Side-chain changes in a nanobody designed against MraZ

Target, the transcriptional regulator MraZ from Rhodobacterales (possibly a single domain): MAVGFAGTYHQKVDGKGRVSVPLKMRRVIEAGDPDWDTEKGGTVHLVFGSHLKGYVQGYTVAQFARLEERILSLKESNPMRDRMQRMILGKSTPLDVDKSGRTILPKEIREKLGVDDAGMDLRYVGLGDRFEVWPAPDYVERVEVEDEAWLAEQGEGFNLLAALAED

Starting nanobody: QVQLVESGGGLVQAGGSLRLSCAASGFTVSDANMYWYRQAPGKEREWVAAILSIGDITRYADSVKGRFTISRDNAKNTVYLQMNSLKPEDTAVYYCNVEVIDSDDGAEEYWGQGTQVTVSA

The site centres on a helix, target L23 to A31, where basic K24, R26 and R27 lie beside acidic E30 and nonpolar V28 and A31. Strand residues Y9, Q11 and S20 and loop residues including V3, D33 and T38 surround it. Initially, the binder's CDR1 meets target R27, E30 and T38, CDR2 surrounds target A31, CDR3 reaches from the basic residues to the strands, and the framework contacts target T38 and E39.

All structures and binding effects here come from computation, not experiment. Numbering is sequential along each chain and follows no antibody scheme. Changes always refer to the binder, and each candidate is built on and compared with the baseline, the best design so far.

The first candidate is S103E/D105F in CDR3, where S103 grazes target L23 and D105 hydrogen-bonds to target Q11. It greatly underperforms in silico. Neither new residue finds a stable contact, and binder D104 loses its packing against target Y9 and its backbone hydrogen bond with target L23, suggesting that the loop tip is displaced.

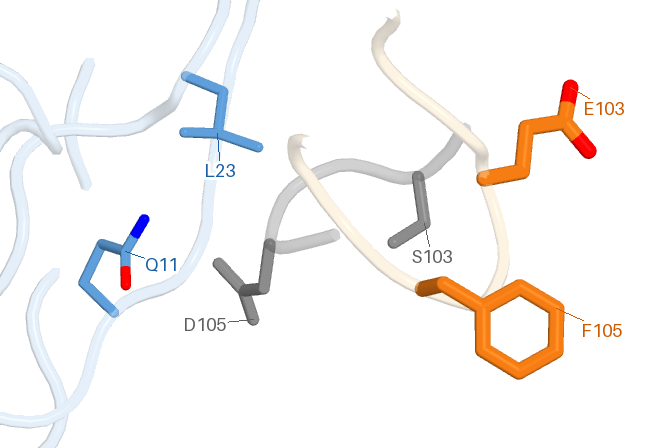
S103E/D105F near target Q11 and L23, with old side chains in gray, new ones in orange and target residues in blue. Each close-up shows one of several predicted models, with close polar atoms joined by dashes; the text counts only contacts that most of the models share.

I54V/D105N shortens a CDR2 residue lying against target V3, R27, V28 and A31, and neutralizes the aspartate bonded to target Q11. The modelled interaction gets stronger, and this becomes the baseline. V54 still meets target V3, R27 and A31, while N105 only brushes target L23. These contacts do not explain the gain.

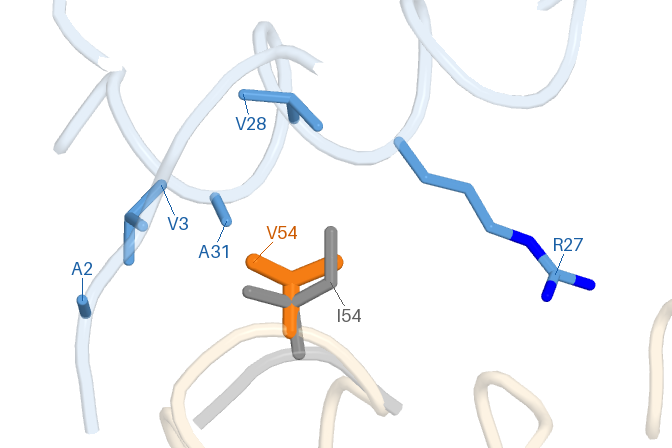
I54V among target V3, R27, V28 and A31.

S53F/D56Y places aromatic rings in CDR2, where S53 skims target R27 and D56 has no lasting partner. The pair is predicted to be severely damaging. No reliable binding pose emerges, possibly because the loop cannot accommodate the added bulk.

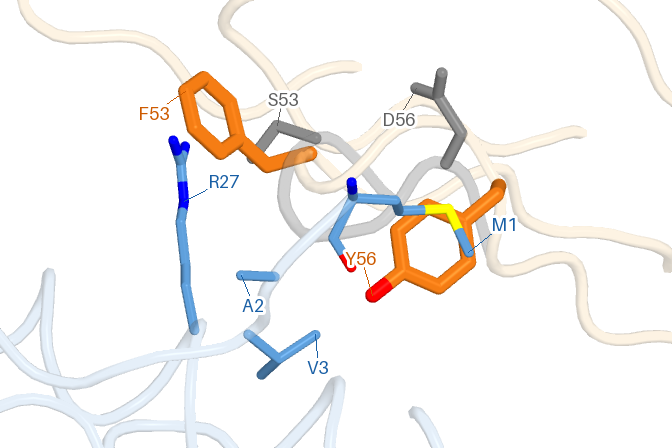
S53F/D56Y laid onto the earlier design's pose, beside target M1, A2, V3 and R27.

S103P/G106L replaces two CDR3 residues at the fringe of target L23. The modelled interaction gets much weaker, and the binder cannot be placed with confidence. Adding proline and removing glycine both restrict the backbone, which together may distort the loop.

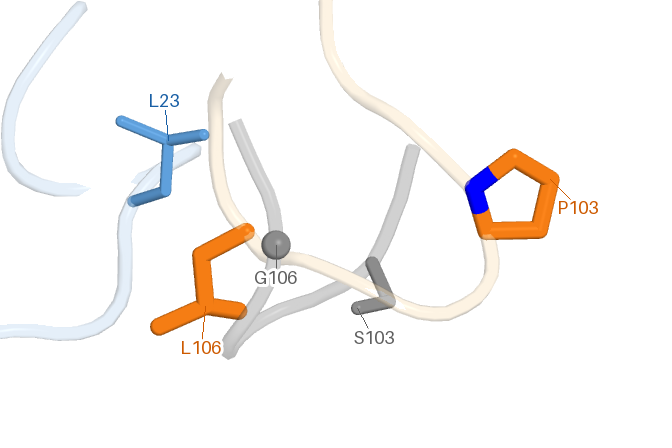
S103P/G106L near target L23.

E99D/G106L pairs the same glycine replacement with a shorter acid in CDR3, where E99 forms salt bridges with target R26 and R27 and a backbone hydrogen bond to R27. It underperforms by a wide margin in silico. D99 keeps the R26 bridge and the hydrogen bond but loses the R27 bridge, and binder I101 also leaves target R27. L106 only skirts target Q11 and S20 to L23, while binder N105 replaces D104 against target Y9 and bonds to the L23 backbone. The looser hold on R27 may be insufficiently compensated here.

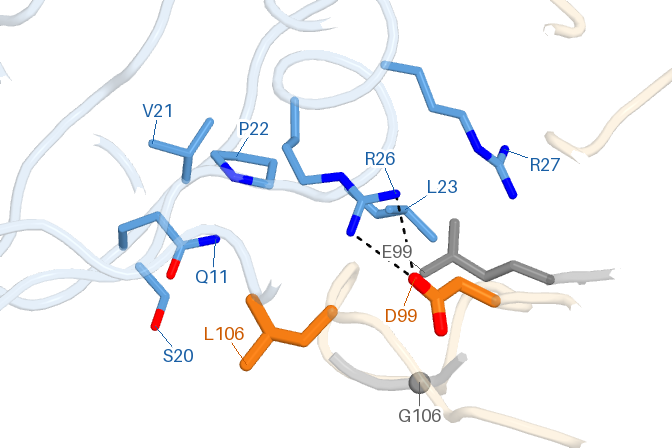
E99D/G106L with target Q11, S20 to L23, R26 and R27.

I101E/G106L combines the glycine replacement with an acid in place of CDR3 I101, which rests against target L23, K24 and R27. This is predicted to be advantageous, and both changes enter the baseline. E101 lies along target K24 and forms a salt bridge with it, and L106 settles against target S20. Binder N105 again engages target Y9 and L23, and the D104 backbone bonds to target Q11. The new charge pair and packing plausibly outweigh the loss of binder E99's bridge to target R27, although neither change is tested alone.

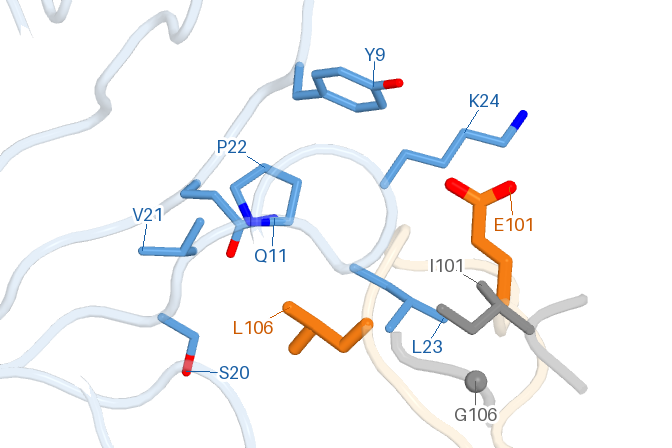
I101E/G106L with target Y9, Q11 and S20 to K24.

Y35F/L106R alters CDR1 Y35, which hydrogen-bonds to target E30 and leans on T38, along with the leucine against target S20. The prediction is that it is highly damaging. No dependable pose is found; the missing hydroxyl or a positive charge near the basic helix could be responsible.

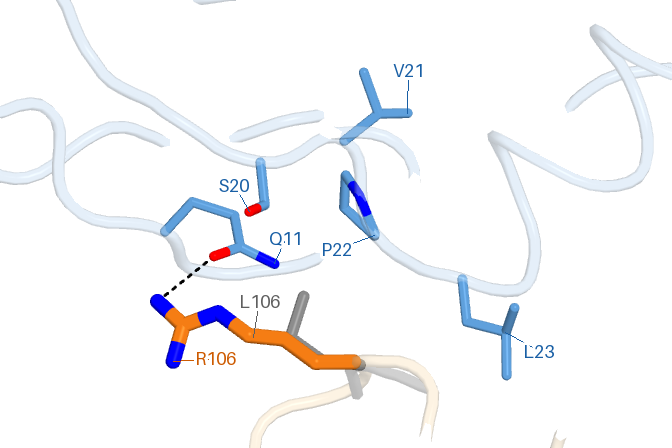
L106R near target Q11 and S20 to L23.

N33F/S53R replaces CDR1 N33, another hydrogen-bond partner of target E30, and the serine at the edge of target R27. The candidate markedly underperforms in silico. F33 contacts target R27 and E30 without the hydrogen bond, and R53 hardly reaches target V3. Binder L52 and V54 lose target E30 and A31, respectively, so crowding may add to the cost of the lost bond.

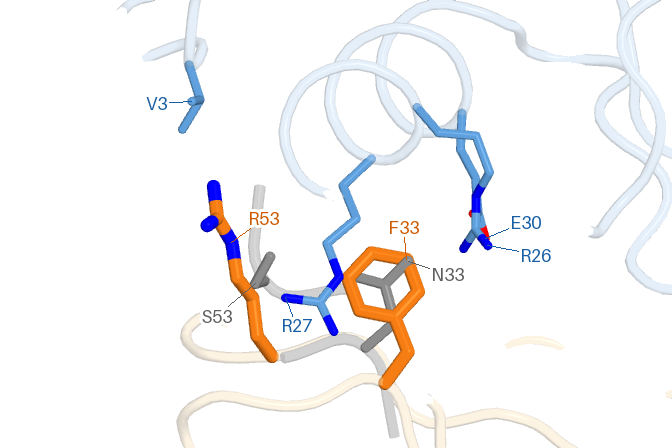
N33F/S53R with target V3, R26, R27 and E30.

I57V/D104L trims a CDR2 residue touching target A31 and replaces the aspartate whose backbone bonds to target Q11. The modelled interaction gets weaker. L104 preserves that bond, but V57 no longer holds a contact, making lost coverage of target A31 a plausible cause.

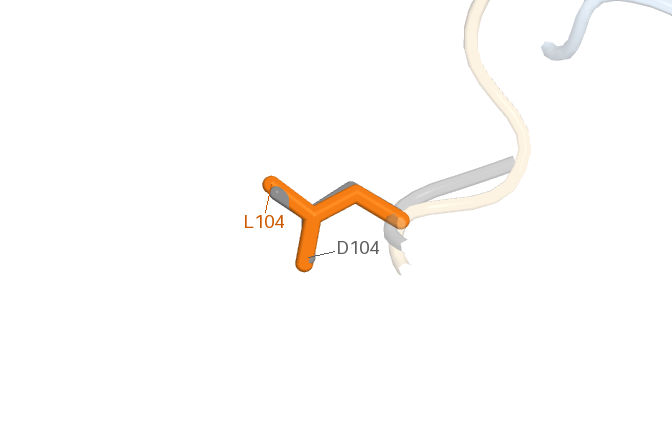
D104L, with no target residue close enough to be drawn.

In D31T/Y35I, the original CDR1 residues supply a backbone hydrogen bond to target R27 and the tyrosine contacts with target E30 and T38. The combination is predicted to be damaging. T31 disengages, and I35 retains only target T38. Binder L52 and R59 give up target E30 and meet W36, while binder Y37 loses its bond to target E39. The new packing apparently cannot replace these polar contacts.

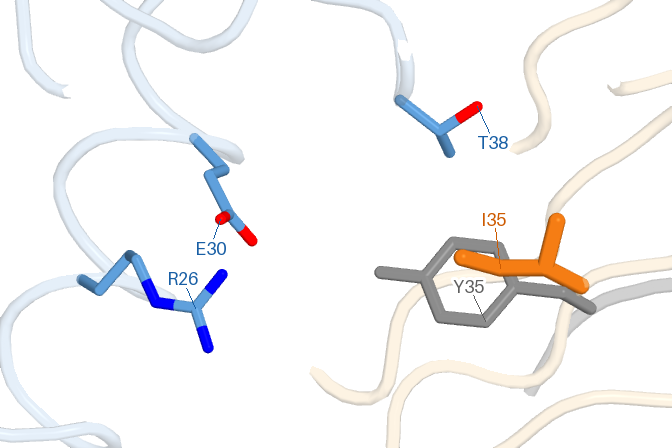
Y35I beside target R26, E30 and T38.

Y35H/N105M changes the same tyrosine and the asparagine that meets target Y9 and the L23 backbone. It underperforms the baseline in silico. M105 keeps both interactions, whereas H35 makes only marginal contact with target E30 and T38, suggesting that histidine lacks the necessary reach.

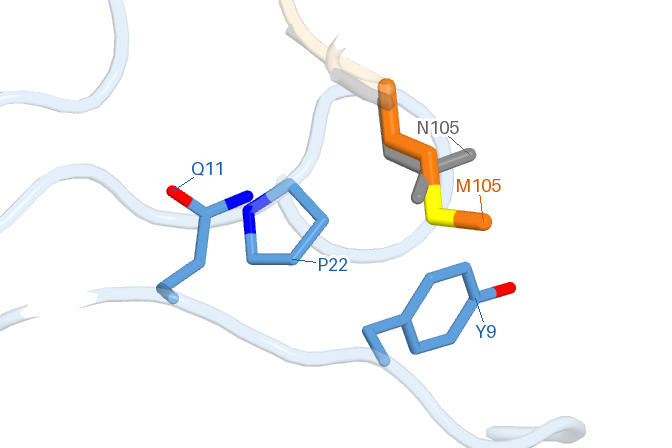
N105M near target Y9, Q11 and P22.

T58L/E99D alters a CDR2 threonine with no persistent target contact and the glutamate that now bridges to target R26 and bonds through its backbone to R27. It outperforms the baseline in silico and replaces it. L58 remains unengaged, while D99 keeps both interactions and adds packing against target L23. Unlike in E99D/G106L, shortening the acid here sacrifices no R27 bridge, which may explain the difference, though L58 could contribute indirectly.

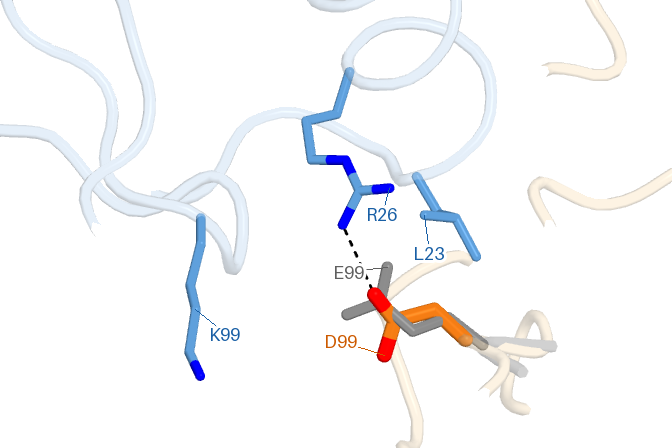
Binder E99D with target L23, R26 and K99.

E101I/E109P restores isoleucine at the position paired with target K24 and puts proline at a CDR3 position that grazes target K99. The modelled interaction becomes far weaker. I101 contacts target L23 and K24 but cannot form the salt bridge, and P109 has no stable partner. Lost charge complementarity is a likely factor, and proline may also strain the backbone.

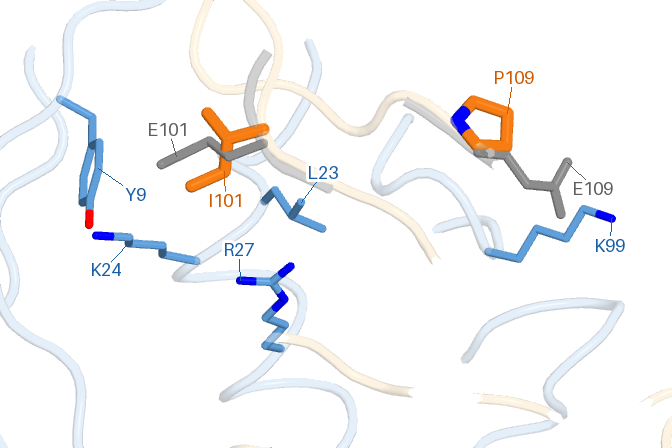
E101I/E109P with target Y9, L23, K24, R27 and K99.

D99N/E101K neutralizes the partner of target R26 and reverses the charge facing target K24. This is predicted to be very damaging. Both residues keep their packing, and N99 keeps the backbone hydrogen bond, but the salt bridges disappear, pointing to charge as the cause.

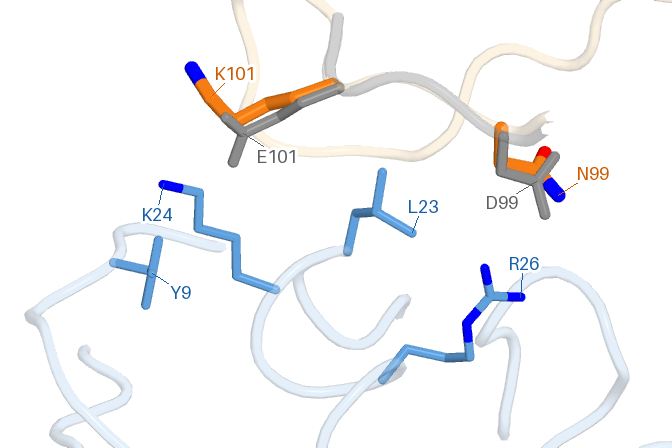
D99N/E101K with target Y9, L23, K24 and R26.

L52D/S53H replaces the CDR2 leucine covering target E30 and A31 and the serine near target R27. In silico it underperforms heavily, and its pose is uncertain. Aspartate may be repelled by target E30, and histidine may crowd the loop.

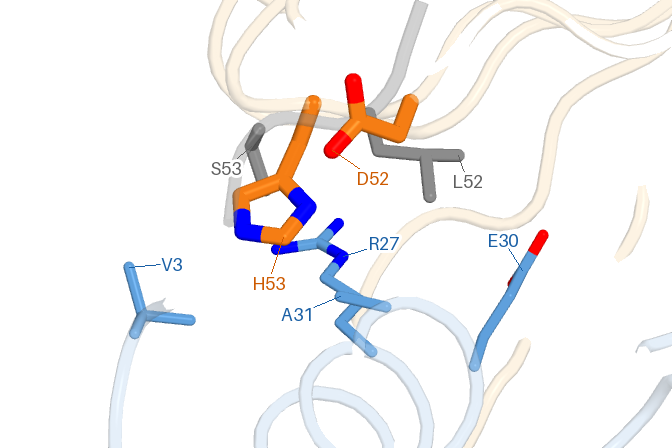
L52D/S53H near target V3, R27, E30 and A31.

The best design overall carries I54V/T58L/E99D/I101E/D105N/G106L. It far outperforms the starting nanobody in silico, and its interface is predicted with confidence.

Final nanobody: QVQLVESGGGLVQAGGSLRLSCAASGFTVSDANMYWYRQAPGKEREWVAAILSVGDILRYADSVKGRFTISRDNAKNTVYLQMNSLKPEDTAVYYCNVDVEDSDNLAEEYWGQGTQVTVSA

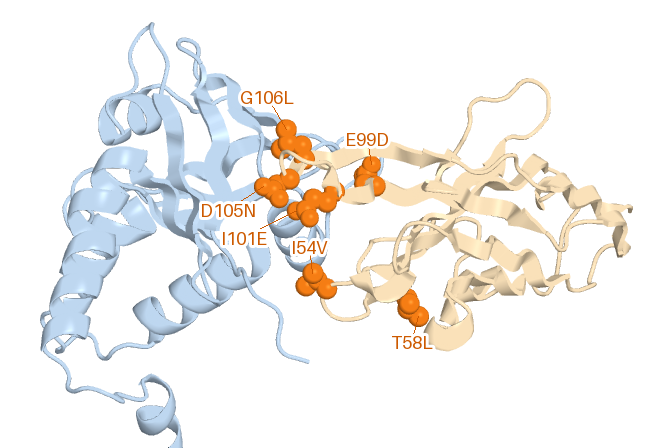
The final complex, with the target in pale blue, the binder in pale orange and side chains that differ from the start as orange spheres.

The predictions favor a binder that meets the basic part of the helix with acids: D99 against target R26 and E101 against target K24. Target E30 is best served by hydrogen-bond donors, binder N33 and Y35, with the tyrosine also reaching target R26 and joining binder W47 against target T38. Aliphatic binder residues L52, V54 and I57 enclose target A31, while binder R59 bonds to the neighbouring target backbone. At the CDR3 tip, the favored arrangement places N105 against target Y9 and the L23 backbone, L106 against target S20 and A107 against target L23.

Because the changes come in pairs, individual preferences remain inferences, and E99D and G106L each appear in both favorable and unfavorable combinations. With that caution, the predictions argue against removing the acids at binder positions 99 and 101, replacing N33 or Y35, charging position 52, shortening I57, enlarging S53, or putting glutamate or proline at position 103.